# Fitting a minibinder to a cystathionine beta-synthase core domain protein

How does a small protein cover a surface where oily side chains lie among charged ones? Burying the first kind is usually favorable, while stripping water from the second has a cost. This is the problem posed by a mostly helical site on our target, a cystathionine beta-synthase core domain protein from Pirellulaceae.

The target sequence: MTTFAKGDEAVEAWMSTSISAVDREATVRDVLELMKSKNVSSIPVVDSEGNVVGIVTRGDLANVVLSTDQILDSDYPHFEDCLWAVELIQRRFGTDKVTEVMSENVALVHPETTMNDAAKQMADDGFHHLAVTKNKKLLGMLSASDFVRLVAGGSGGKDAGA

The starting binder, 81 residues long: SEEIRRKYERLIHIAKRFRDHYSQHGPPQFAARIIRNYNDIINAARDLIRAIPSMSDIDLLVEAVFAILDLVKAVLFSRSL

The binder meets the site with helices 1 and 3. Each mutant is made from the running best and compared with it. All structures and binding effects here are computed, not measured.

## The margin of helix 3

Binder D70 has no lasting contact with the target, so does D70Q matter? It is predicted to weaken binding, and the mutant cannot be placed reliably on the target. The contacts do not explain why.

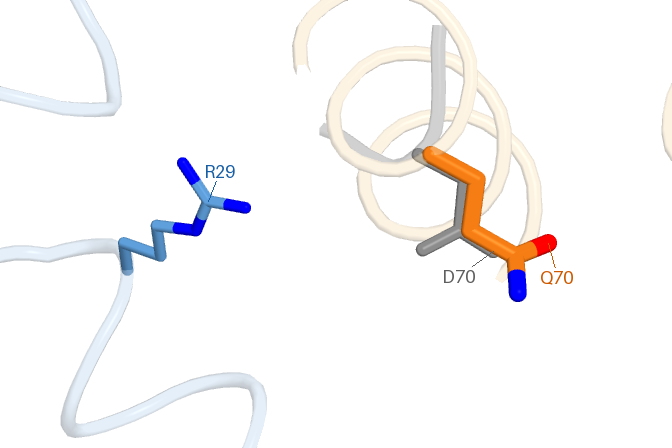
Binder replacement D70Q near target R29, with the old side chain gray, the new one orange and target residues blue. Each close-up shows one of several predicted models, with close polar atoms joined by dashes; the text counts only contacts that most of the models share.

What about D70P at the same unengaged position? This too is disfavored by the calculation, with no dependable bound arrangement. Proline may disturb the helix, but since glutamine also does poorly, losing the negative charge could be a shared cause.

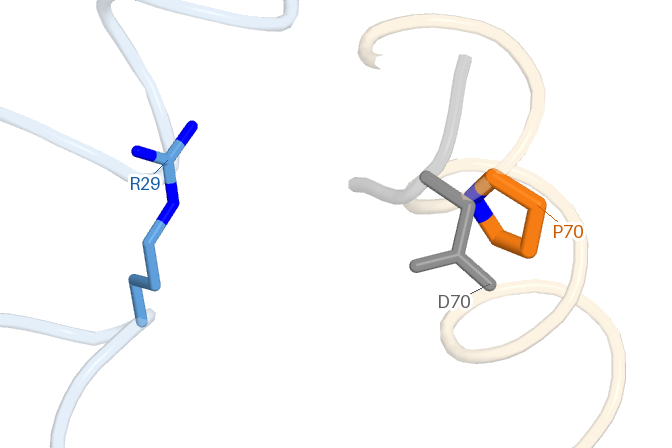
Binder replacement D70P, shown with target R29.

## The target's loop and central patch

On helix 1, binder R10 hydrogen-bonds to the backbone of target L72 and S74, while binder R17 does so at target Y76 and rests against C82. What follows from R10E/R17P? The mutant is expected to be a weaker binder, and its placement is uncertain. Neither new side chain can donate those hydrogen bonds, and proline may bend the helix, so either replacement could be responsible.

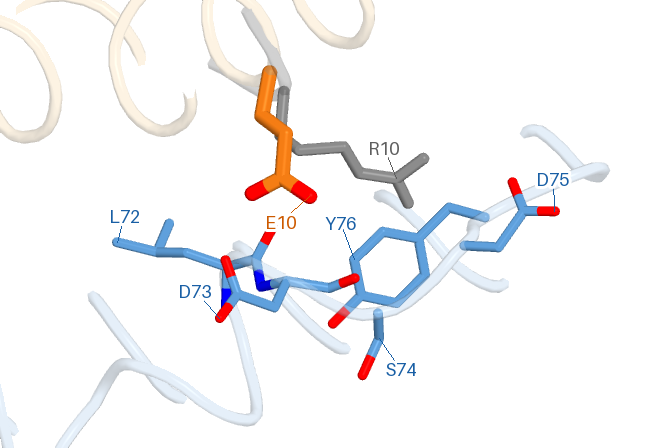
Binder replacement R10E beside target L72, D73, S74, D75 and Y76.

On helix 3, binder V65 touches target L32, V65 and F93, and binder I68 touches target L72, I89 and F93. How does V65A/I68R fare? The modelled interaction gets much stronger, and this becomes the running best. Binder A65 still reaches target L32 and F93, while binder R68 keeps the isoleucine's partners and adds a hydrogen bond to target T68. Arginine's long stem can cover oily groups while its tip finds a polar partner, and alanine may let the helix settle closer, as new contacts from binder L71 to target V86 and binder V72 to target I89 suggest. The credit cannot be divided between them.

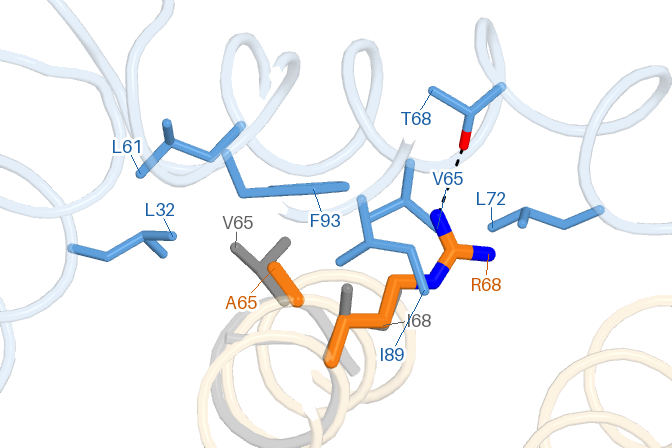
Binder replacements V65A/I68R among target L32, V65, T68, L72, I89 and F93.

Binder R10 now lies against target L72 and D73, and binder L61 against target A62, V65 and L66. What does R10Y/L61H do? It is predicted to diminish binding greatly. Binder Y10 only grazes target L72 and S74, and binder H61 no longer reaches target L66. Removing a positive charge near an aspartate and putting a polar ring on an oily patch may both contribute.

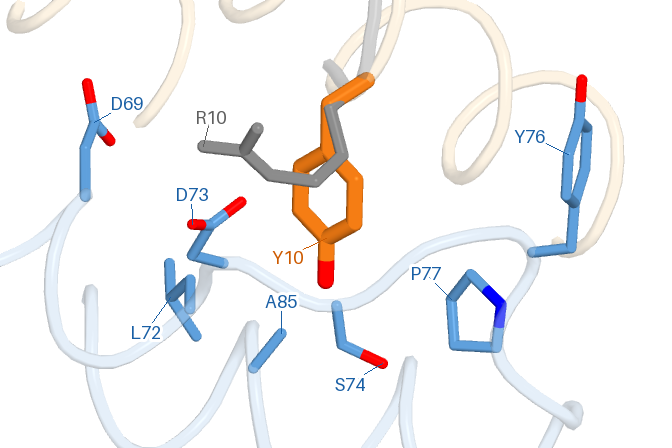
Binder replacement R10Y with target D69, L72, D73, S74 and Y76.

Binder A65 meets target L32 and F93, as does binder L69, which also touches target R29. Where does A65I/L69W lead? The modelled interaction gets weaker. Yet binder I65 adds target L61, A62 and V65, and binder W69 hydrogen-bonds to target E33 while leaving L32. Elsewhere, binder R68 loses target I89. The extra bulk may shift the helix, a reminder that added contacts need not mean a better fit.

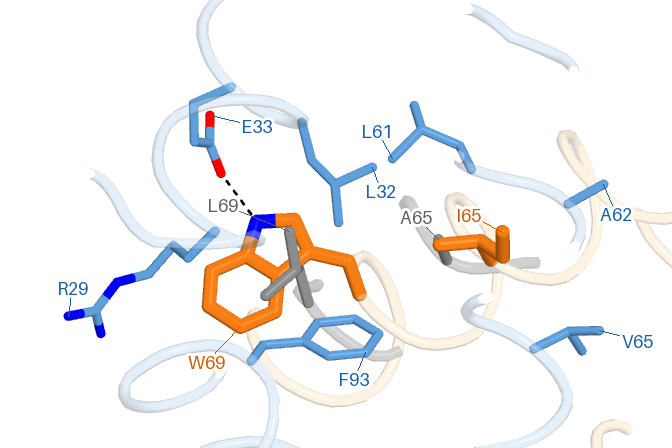
Binder replacements A65I/L69W with target R29, L32, E33, L61, A62, V65 and F93.

## The nonpolar faces of both helices

Binder I14 sits against target Y76 and C82, and binder F18 covers target F79, C82, L83 and V86. What should we expect of I14K/F18L? It is heavily disfavored by the calculation, which finds no trustworthy bound structure. A charge entering this nonpolar cluster and the loss of a broad aromatic ring are both plausible causes.

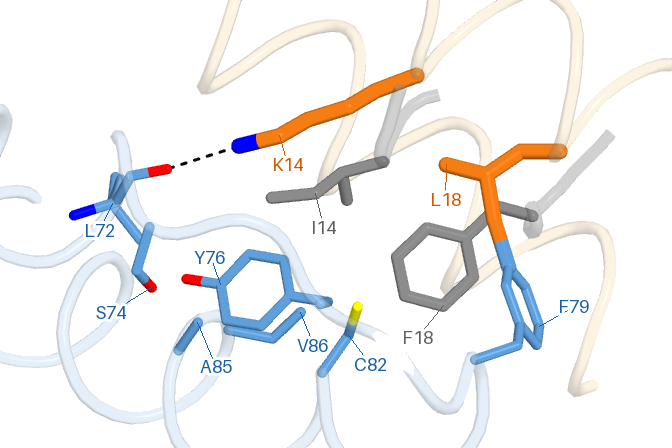
Binder replacements I14K/F18L near target Y76, F79, C82 and V86.

Binder L69 contacts target R29, L32 and F93, while binder L71 contacts target V86. How does L69D/L71N compare? We get a mutant expected to be a far weaker binder, with no well-defined position on the target. Aspartate could in principle pair with target R29, but these short polar groups probably give up too much nonpolar burial, and both are poor helix formers.

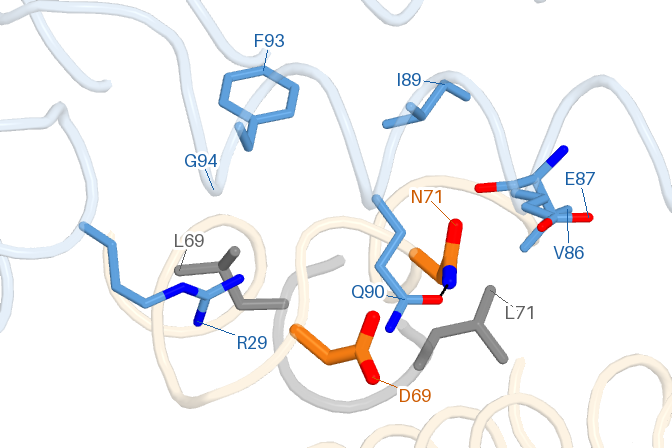
Binder replacements L69D/L71N with target R29, V86, I89, Q90 and F93.

Binder Y22 leans on target F79, and binder F66 on target L32 and K36. What happens with Y22F/F66S? Predicted binding is about the same, so the running best stays. Binder F22 keeps target F79, and binder S66 hydrogen-bonds to target K36. The tyrosine hydroxyl seems dispensable, and the new polar contact may offset the lost ring.

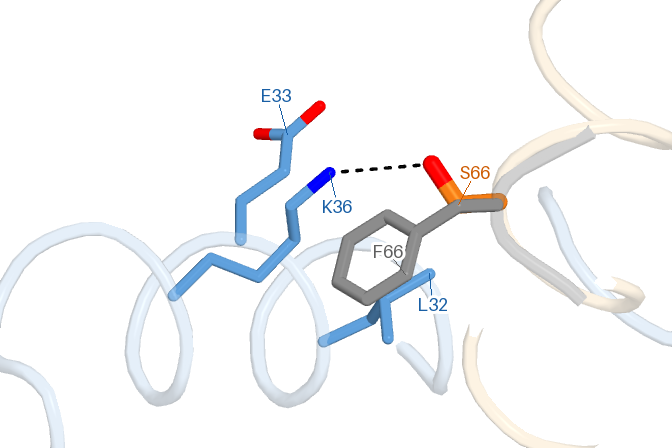
Binder replacement F66S beside target L32, E33 and K36.

## The rim of the site

Binder V62 lies against target R58. What if V62D offers that arginine an opposite charge? This is predicted to weaken binding sharply. Binder D62 merely brushes target R58, G59 and A62, and the salt bridge from binder D59 to target R58 disappears. Valine probably suits the arginine's hydrocarbon stem, whereas aspartate sheds water there without finding a good partner.

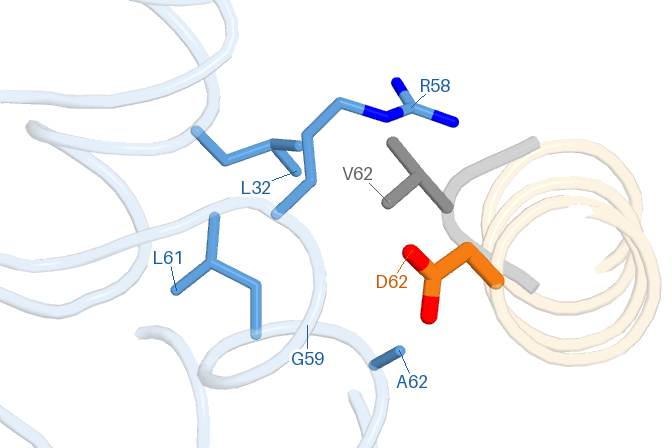
Binder replacement V62D near target R58, G59 and A62.

Return to binder I14, on target Y76 and C82, and binder F66, on target L32 and K36. How does I14H/F66V do? The calculation disfavors it. Binder H14 touches target L72 and Y76 and hydrogen-bonds to the L72 backbone, but lets go of C82; binder V66 keeps the ring's partners. Since position 66 accepted serine in another pairing, suspicion falls on histidine, which, like lysine, is more polar than isoleucine.

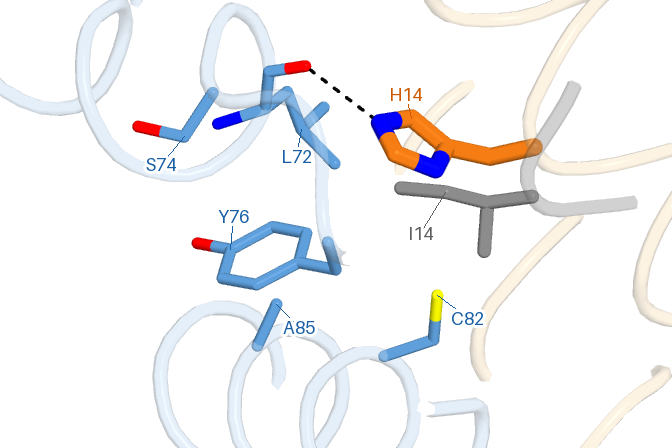
Binder replacement I14H with target L72, S74, Y76, C82 and A85.

Binder H13 hardly reaches target Y76, and binder L76 only skims target Q90. What comes of H13I/L76E? It is predicted to boost binding, and both replacements join the running best. Binder E76 forms a salt bridge with target R29 and a hydrogen bond with Q90, while binder I13 has no persistent target contact. A salt bridge also appears between binder D70 and target K36. Glutamate looks the likelier contributor, since it matches its polar surroundings, though it is not tested alone.

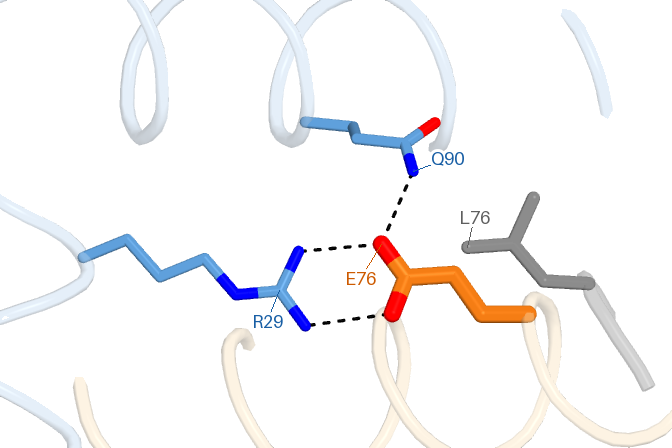
Binder replacement L76E with target R29 and Q90.

Next door, binder V75 touches only target V86. What does V75Y change? The modelled interaction gets stronger, and the tyrosine is carried forward. Its ring spreads over target L83, V86, E87 and Q90, and it hydrogen-bonds to E87. Binder R68 loses its hydrogen bond to target T68, but the net gain belongs to this single replacement, probably because a ring with a polar tip suits a place where oily surface meets charge.

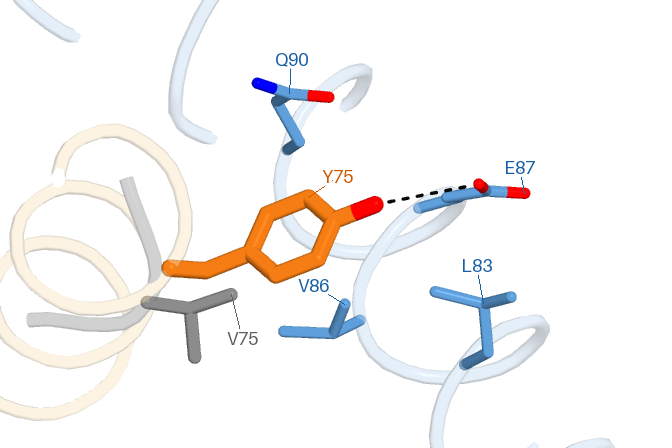
Binder replacement V75Y against target L83, V86, E87 and Q90.

## The middle of helix 3 and the end of helix 1

Binder F66 still meets target L32 and K36, while binder R68 now lies along target V65, I89 and F93 and forms a salt bridge with D69. How is F66L/R68K received? The modelled interaction is essentially unchanged, and neither replacement is kept. Binder L66 holds the same partners, and binder K68 retains target D69, I89 and F93. Lysine apparently supplies the same long stem and positive tip.

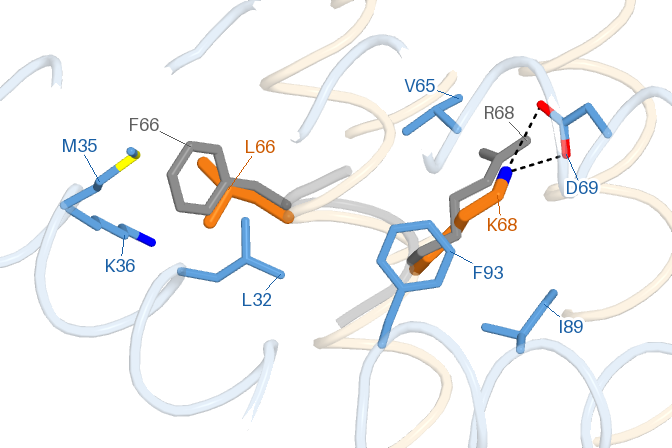
Binder replacements F66L/R68K with target L32, K36, V65, D69, I89 and F93.

Binder R17 hydrogen-bonds to the backbone of target Y76 and P77 and touches C82, while binder A65 touches target F93. What is the effect of R17E/A65L? It is predicted to diminish binding severely, and no convincing complex emerges. Glutamate cannot donate to backbone carbonyls, and leucine may crowd position 65, as isoleucine possibly does. These effects cannot be separated here.

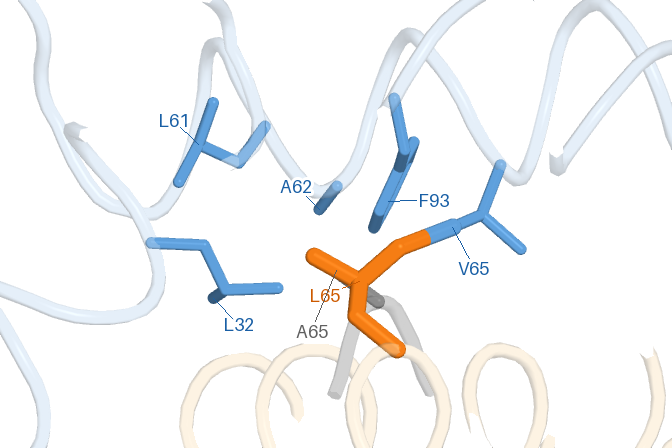
Binder replacement A65L among target L32, L61, A62, V65 and F93.

Binder L71 rests on target V86. What does L71M bring? Predicted binding holds about level, and leucine stays. Methionine touches the same target valine, suggesting that another nonpolar side chain of similar size can do this job.

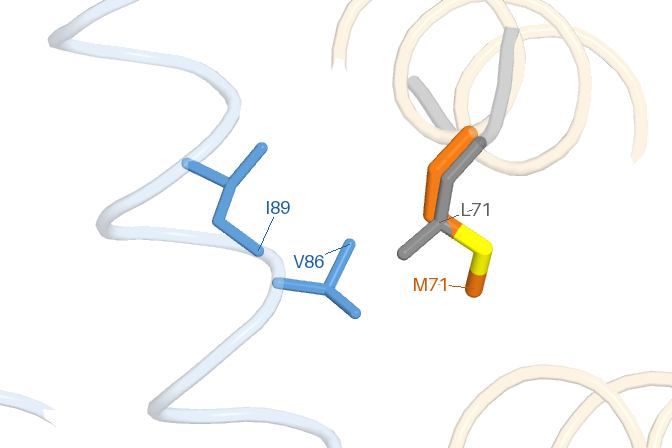
Binder replacement L71M beside target V86 and I89.

Binder R17 holds the target backbone at Y76 and P77 and touches target C82, and binder H21 touches target F79. Where does R17F/H21M land? The calculation has no clear preference, so the running best is retained. Binder F17 lies against target F79 and C82, and binder M21 keeps target F79. New nonpolar contact may compensate for the lost hydrogen bonds, something glutamate or proline would be less able to do.

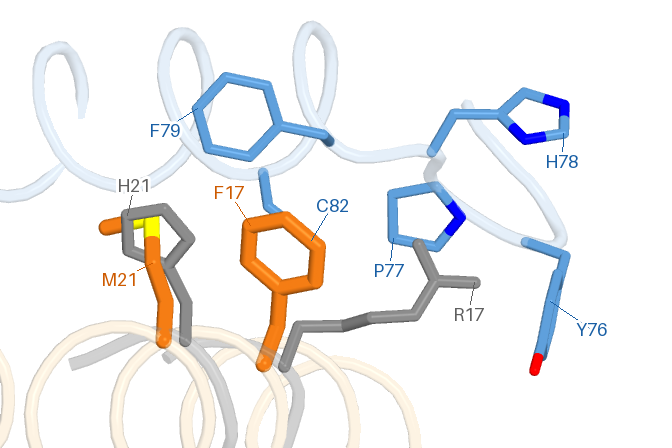
Binder replacements R17F/H21M with target Y76, P77, H78, F79 and C82.

## The whole interface

The best design overall carries H13I/V65A/I68R/V75Y/L76E and is expected to be a much stronger binder than the start.

Its sequence: SEEIRRKYERLIIIAKRFRDHYSQHGPPQFAARIIRNYNDIINAARDLIRAIPSMSDIDLLVEAAFARLDLVKAYEFSRSL

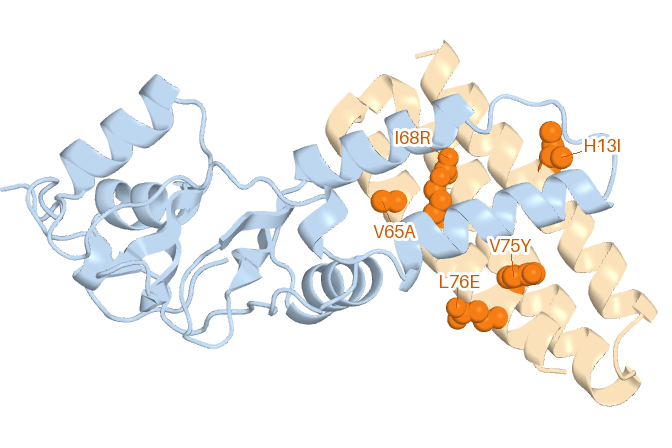
The final complex, with the target pale blue, the binder pale orange and side chains that differ from the start as orange spheres.

So what does this target want? The predictions favor a nonpolar core: binder I14 and F18 against the target surface from Y76 to V86, and binder L61, V62, L69 and L71 along the target's helices. At the center they favor a small residue at binder position 65 together with a long, positive one at 68, able to cross target I89 and F93 and reach D69.

At the rim, they favor polar groups that can reach a partner: binder Y75 for target E87, binder E76 for target R29 and Q90, and binder R10 near target D69 and D73. Binder positions 17, 21, 22 and 66 show some latitude in the pairings tried, and 71 accepts methionine.

They argue against aspartate at binder position 62 and against exchanging binder D70 for glutamine or proline. With less certainty, because the replacements come in pairs, they also disfavor bulk at binder positions 65 and 69, polar or charged residues at 14, 61, 69 and 71, and acids at 10 and 17. In these models, a charge is favored where it reaches its partner while the nonpolar surface beneath stays covered.